# A nanobody against the helix and strand of a DUF4286 protein

The nanobody covered a helix and the neighbouring strand of its target, a DUF4286 domain-containing protein from Gammaproteobacteria. This surface offered small hydrophobic side chains and exposed backbone, bordered by charged residues.

Target sequence: MSATKGTVVYEVNIDLEAAIRTEYLAWLDAHVVEICALPGFLGAQVLEVTDPPPAPGRASLCVQYRLTGPDALGRYLAEHAPRLRAEGVARFGTRFTASRRVLAGPN

Starting nanobody: EVQLVESGGGLVQPGGSLTLSCAASGSVSLIAITAWYRQAPGKKRELVAGIYSGGSIKYMDSVKGRFTISRDNAKNSVYLQMNSLRAEDTAVYYCAAIGRYPGPIIEYRTYWGQGTLVTVSS

Here is the predicted structure of the unmutated complex.
């Protein structure tokens, strides 16, 4: 079956100390804006995870980036992601962790 | 929806000056950042300068001191003043805007202009 070219969603799930939530969200706004201006990005959504509830003292965020397709995501991961991930680590250290997955429409 | 219309590109000699304009229309109150990018043949599109709605500004290192980004809120326009132009500034310059849509879920949408060619050549 031929792969269907279509938008992909790059999802970043973030677990962070509640104490940094306000600063992290302000930083994240600028960070998401920078990423959304890169080639192949269509936009993003920022969500807070309410269920399951985060552990005491933690907050849980979900950023879903929309890209034009898997080729655009591949270029992002190769060319930009190391620098952009390093920016978060440089600012917040180990006070957050992130996990990632790629989503696409079911065929 | 946001529409962006660029103008001001052209041919200029090294050391010359040029002003690019990006006029925004539509849901302009939702724009979080407006930025200029450029892409030379065979190169990646790169940020040149950006201005956030709150007034903070970013420049790439190679244009600091030569380029100035500014905003006229009454005209919904962002300008890139380019001075002391060099051959390496030759590129298609794109205006981009990121709209930030409030609601139960915060959404960001990317808008691009058509691009305007800047050629720096003796």
């Amino acid at each position: 079956m031929s792969a269907t070219k279509g938008t992909v969603v790059y999802e970043v799930n973030i677990d962070l100390e509640a104490a940094i939530r306000t600063e992290y969200l302000a930083w994240l706004d600028a960070h998401v804006v920078e990423i959304c201006a890169l080639p192949g990005f269509l936009g993003a959504q920022v969500l807070e995870v309410t269920d399951p509830p985060p552990a005491p003292g933690r907050a849980s965020l979900c950023v879903q980036y929309r890209l034009t397709g898997p080729d655009a995501l591949g270029r992002y991961l190769a060319e930009h992601a190391p620098r952009l991930r390093a920016e978060g680590v440089a600012r917040f250290g180990t006070r957050f962790t992130a996990s990632r997955r790629v989503l696409a429409g079911p065929n | 929806e946001v529409q962006l219309v660029e103008s001001g590109g052209g041919l200029v000699q090294p050391g010359g000056s040029l002003t690019l304009s990006c006029a925004a229309s539509g849901s302009v109150s939702l724009i979080a950042i407006t930025a200029w990018y450029r892409q030379a043949p065979g190169k990646k599109r790169e940020l040149v300068a950006g201005i956030y709605s709150g007034g903070s500004i970013k420049y790439m290192d190679s244009v600091k001191g030569r380029f100035t980004i500014s905003r006229d809120n009454a005209k919904n326009s962002v300008y890139l003043q380019m001075n002391s132009l060099r051959a390496e500034d030759t590129a298609v310059y794109y205006c981009a805007a990121i709209g930030r849509y409030p609601g139960p879920i915060i959404e960001y949408r990317t808008y691009w202009g058509q691009g305007t060619l800047v050629t720096v050549s003796s």

Every verdict on binding came from a prediction, and the structures too were computed rather than measured. Numbering is sequential along each chain and follows no antibody scheme. All changes were to the nanobody, each mutant being built on the current lead, the best design so far.

## CDR3 along the target strand

The first mutant combined I106P, E107D and Y108N. I106 had paired with the backbone of target V46, and E107 had formed a salt bridge with target R66. Y108 had hydrogen-bonded to target D29 and lain against V32, V33, A44 and V46. Predicted affinity stood far below that of the starting design, and no reliable pose emerged. Proline lacks a backbone NH and asparagine an aromatic ring, so either could have undermined this segment.

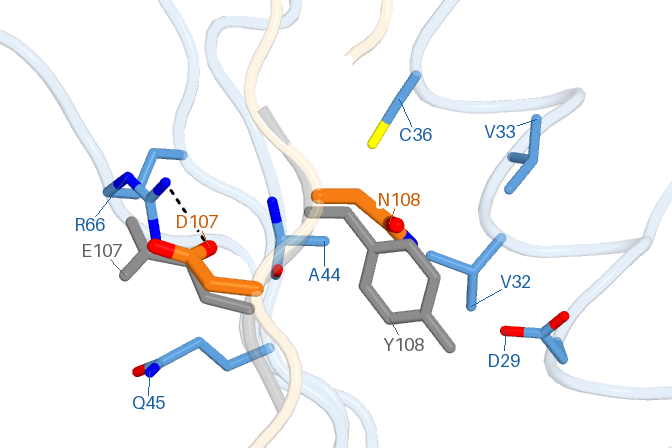
Y108N and E107D near target D29, V33, Q45 and R66, with old side chains gray, new ones orange and target residues blue. Only one of the repeated predictions is pictured each time, with dashes for its possible hydrogen bonds; a bond that most other predictions lack is treated as absent in the text.

Next came Y52M, R100Y and T110F. Y52 had grazed target V33, R100 had made a salt bridge with target D29, and T110 had hydrogen-bonded to the backbones of target C36 and L42. The changes were expected to weaken the complex greatly. The nanobody could not be placed with confidence, leaving the cause unresolved.

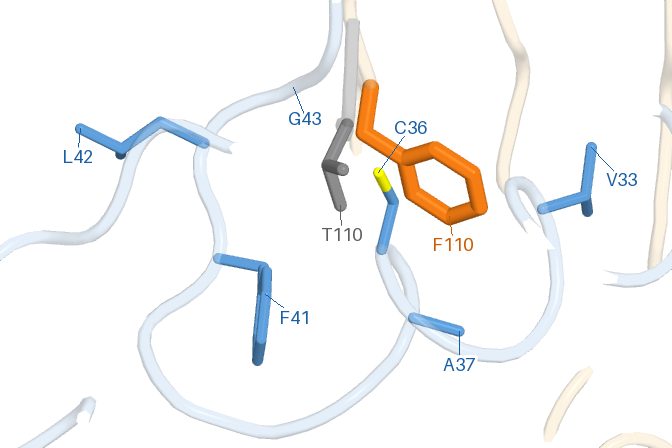
T110F beside target C36, A37, F41 and L42.

I98M, R100K and Y108R altered I98, which had rested on target V33, C36 and A37, along with both partners of target D29. Together they yielded a much looser predicted binder. The pose was uncertain, though a charge replacing the Y108 ring may have suited its hydrophobic surroundings poorly.

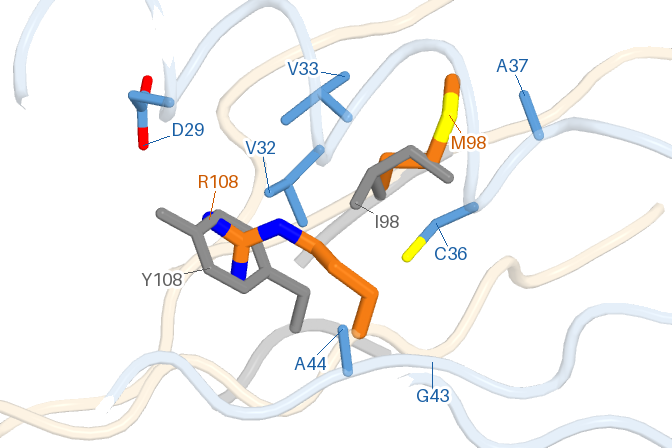
Y108R and I98M, overlaid on the earlier design's pose, near target D29, V32, V33 and C36.

T110F was then tried alone, replacing the threonine held against target C36 and L42. Computed affinity fell far below that of the current lead, with no dependable pose. This change was damaging by itself, perhaps because a rigid ring fitted badly so near the target backbone.

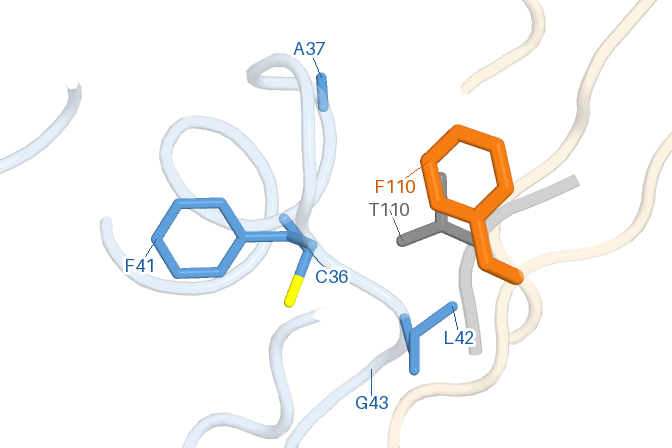
T110F with target C36, A37, F41, L42 and G43.

## The face of the target helix

I33L changed a CDR1 residue that had leaned on target V33. It was expected to strengthen the complex greatly, and the mutant became the current lead. L33 still met target V33, while framework R45 gained contact with target P39. Moving the side-chain branch may have eased the fit, but the contacts did not explain so large a gain.

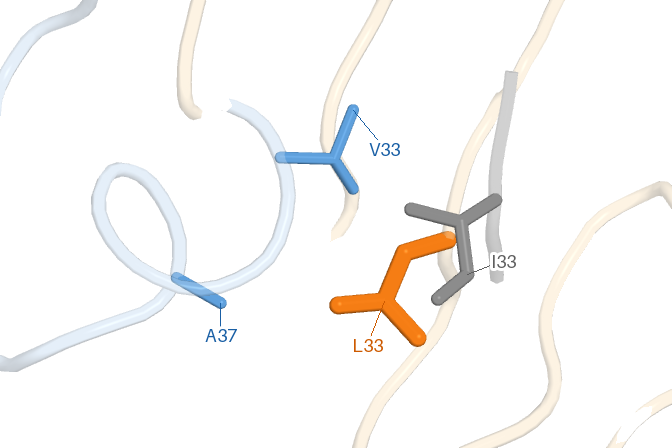
I33L beside target V33 and A37.

A32M lengthened the adjacent CDR1 residue, which had also touched target V33. It yielded a much looser binder in the prediction. M32 kept that contact, but binder Y52 lost its packing against target V33, as did binder R100 against target D29. The longer chain probably crowded its neighbours.

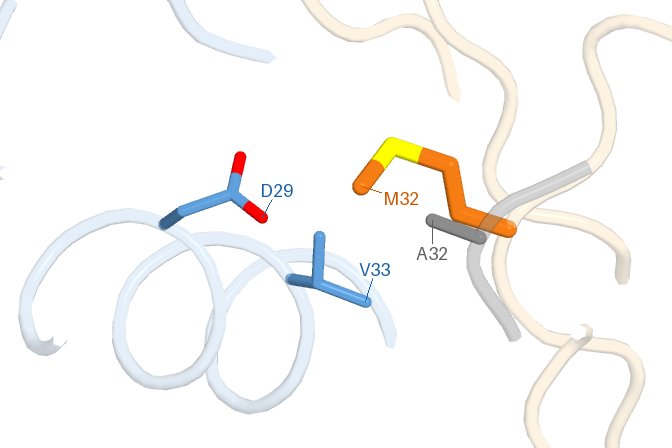
A32M near target D29 and V33.

I98V, Y108W and R109K came together. I98 and Y108 had both covered target V33, while R109 had only brushed target L42, G43 and R66. Predicted affinity stood about level with that of the current lead, which was retained. V98 kept its helix contacts and W108 still covered target V32 and V33, although the hydrogen bond and salt bridge to target D29 disappeared. Hydrophobic coverage may have mattered more than those polar links.

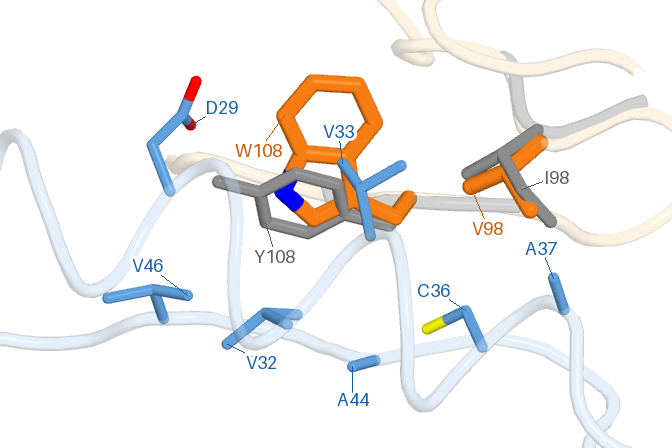
Y108W and I98V with target D29, V32, V33, C36 and A37.

I98W put an indole where isoleucine had met target V33, C36 and A37. It was expected to weaken the complex severely. No trustworthy pose was found, plausibly because the space against the helix was too small.

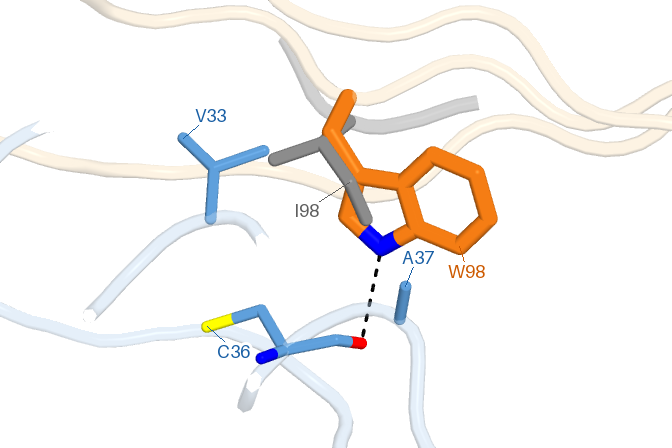
I98W facing target V33, C36 and A37.

I98L offered the same target patch an isomer of isoleucine. It yielded a far looser modelled binder. L98 reached target V33 and C36, but both it and framework Y37 lost their packing against target A37. Since valine had been tolerated in combination, branching at the beta carbon seemed important here.

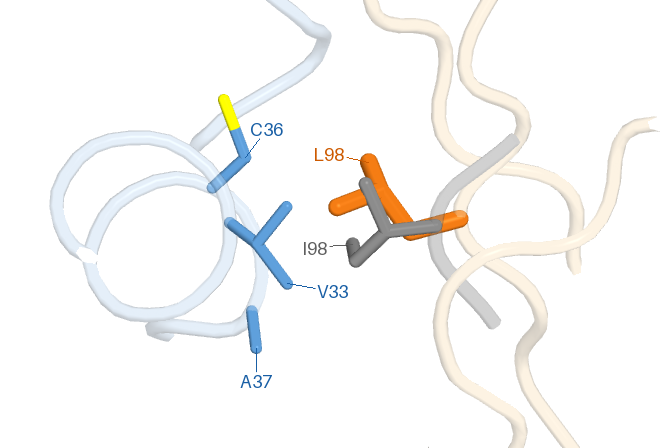
I98L against target V33, C36 and A37.

L33F, R100Q and Y108H followed. L33 had touched target V33, R100 had paired with target D29, and Y108 had contacted both. Computed affinity stood far below that of the current lead. F33 added target A37 and Q100 hydrogen-bonded to target D29, but the packing of H108 shrank to target V32. Reduced coverage was a plausible cause, though no change was isolated.

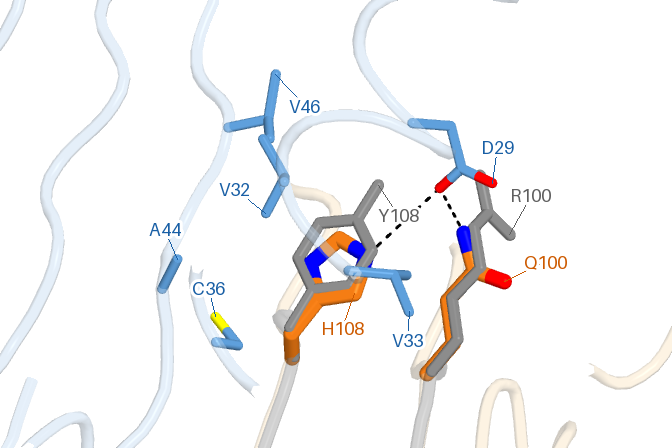
Y108H and R100Q near target D29, V32, V33 and A44.

## The helix end and the CDR2 rim

T110W replaced the threonine bonded to the backbones of target C36 and L42. It was expected to weaken the complex. W110 hydrogen-bonded to the backbones of target C36 and F41 and touched A37, but framework Y37 lost its packing against target A37 and P39. The ring probably displaced the neighbouring framework. Size alone was not the explanation, since the smaller phenylalanine had caused a larger drop in the starting design.

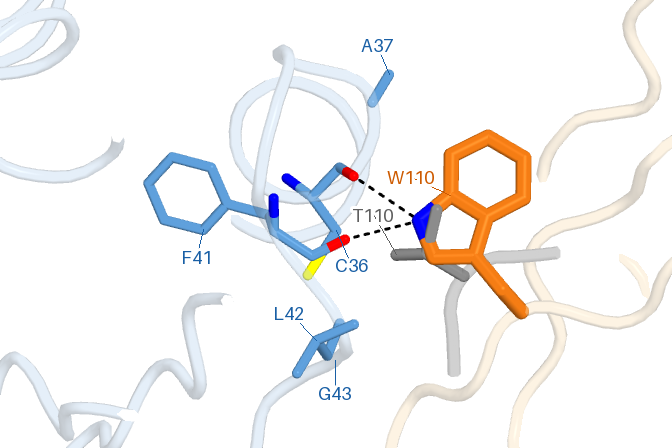
T110W among target C36, A37, F41 and L42.

Y52I, I106L and Y108W changed two tyrosines that had touched target V33 and the residue paired with target V46. They yielded a much looser predicted binder without a settled pose. W108 had been tolerated earlier, so suspicion fell on the other changes or on the combination.

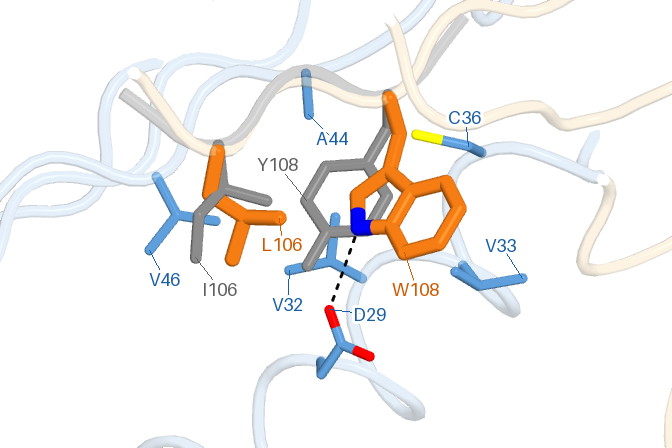
Y108W and I106L near target V32, V33, A44 and V46.

K58E, I98V and T110V were combined next. K58 had formed a salt bridge with target E34 while lying near target R83, and I98 and T110 had both contacted target C36. Predicted affinity stood roughly level with that of the current lead, which stayed. E58 made no lasting contact, V98 held the helix, and V110 rested on target C36 and L42. Neither the salt bridge nor the threonine hydroxyl appeared essential.

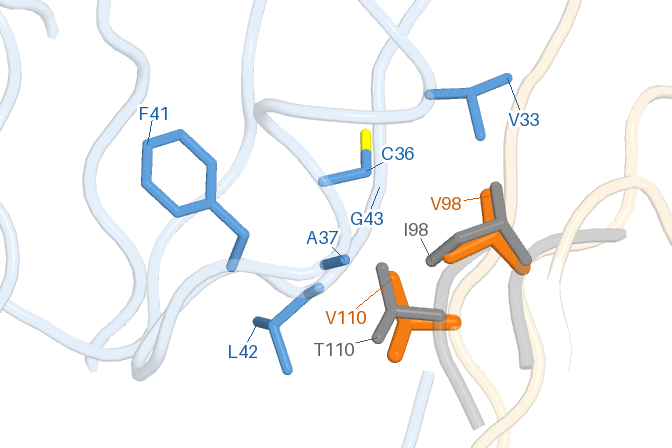
T110V and I98V beside target V33, C36, A37 and L42.

Y52K replaced the CDR2 ring lying against target V33. It was expected to leave the complex about as stable, and was not carried forward. K52 merely skimmed target A30, suggesting that the ring's contact had contributed little.

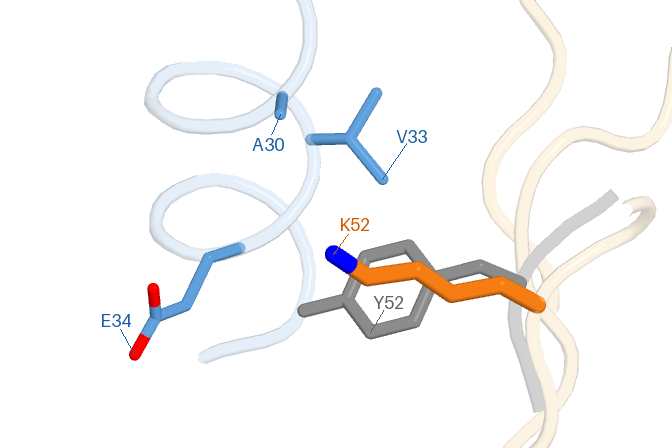
Y52K near target A30, V33 and E34.

## The strand edge and adjoining groove

K58Y, I106Y and E107T replaced the respective partners of target E34, V46 and R66. They yielded a looser binder by prediction. Y58 found no steady partner, Y106 kept its backbone pairing, and T107 touched target Q45 but could not form a salt bridge with R66. Losing that charge pair may have contributed, though it was not tested alone.

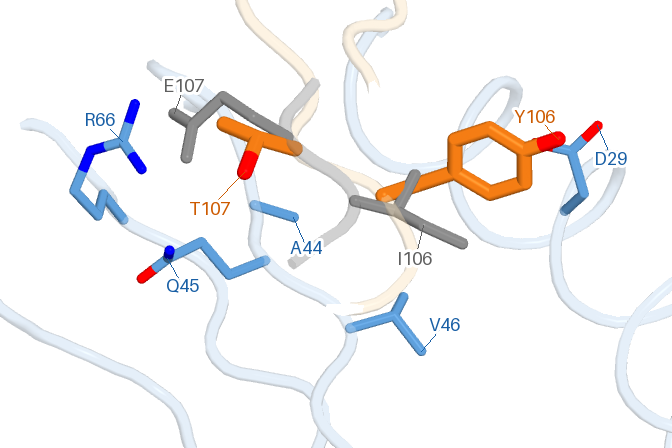
I106Y and E107T along target A44, Q45, V46 and R66.

G54N, G99V and T110I changed two glycines without steady target contacts and the threonine beside target C36 and L42. Predicted affinity stood above that of the current lead, and this mutant took its place. N54 and V99 made no steady contact either. I110 nestled against target C36 and L42 without the former hydrogen bonds, and binder I106 gained packing against target V46. A better hydrophobic fit or stiffer loops could have helped, but the credit could not be assigned.

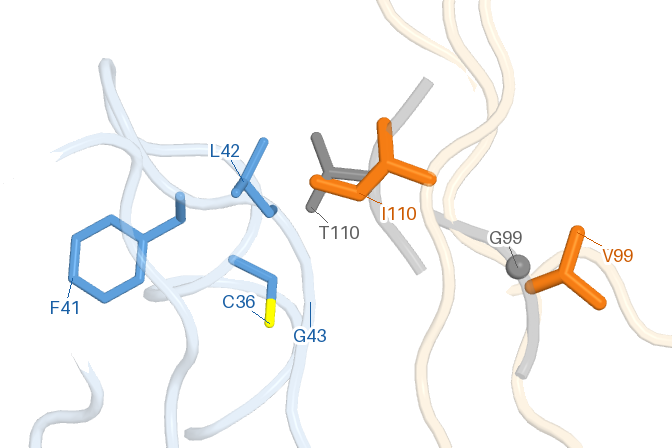
T110I and G99V with target C36, F41, L42 and G43.

Y108R replaced the ring that had spanned target D29, V32, V33 and A44. It was expected to weaken the complex greatly. R108 formed a salt bridge with target D29 and kept the backbone bond to A44, but its packing narrowed to target V32. The charge pair apparently could not make up for the aromatic surface.

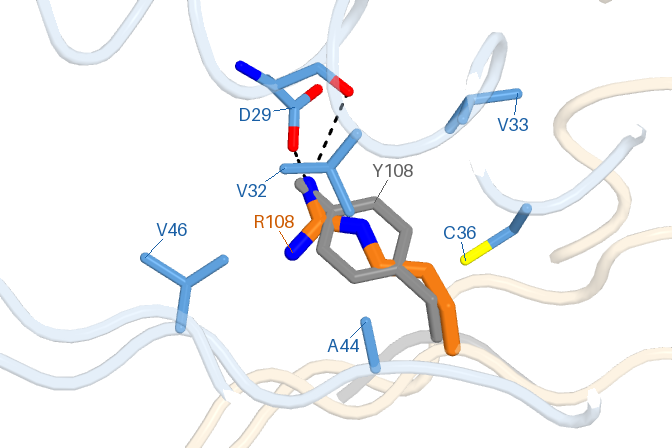
Y108R near target D29, V32, V33 and A44.

## The whole interface

The best design carried I33L, G54N, G99V and T110I. Its interface was modelled with confidence, and its predicted binding was far better than that of the starting nanobody.

Final sequence: EVQLVESGGGLVQPGGSLTLSCAASGSVSLIALTAWYRQAPGKKRELVAGIYSNGSIKYMDSVKGRFTISRDNAKNSVYLQMNSLRAEDTAVYYCAAIVRYPGPIIEYRIYWGQGTLVTVSS

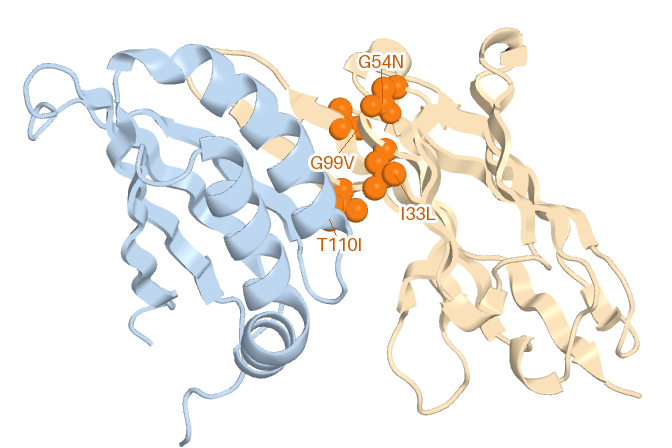
The final complex, with the target pale blue, the nanobody pale orange and side chains that differ from the start as orange spheres.

The predictions favored a close hydrophobic fit around target V33, C36 and A37. On the binder, that meant a small residue at 32, leucine at 33, a beta-branched residue at 98 and a large aromatic at 108. Position 110 accepted threonine, valine or isoleucine against target C36 and L42. Binder residues 106 and 108 paired with the backbone of the target strand, and E107 was probably worth keeping opposite target R66, while the contacts of binder positions 52 and 58 seemed dispensable.

The predictions disfavored methionine at 32, leucine or tryptophan at 98, arginine at 108 and aromatic rings at 110, even where the substitution brought a new hydrogen bond or salt bridge.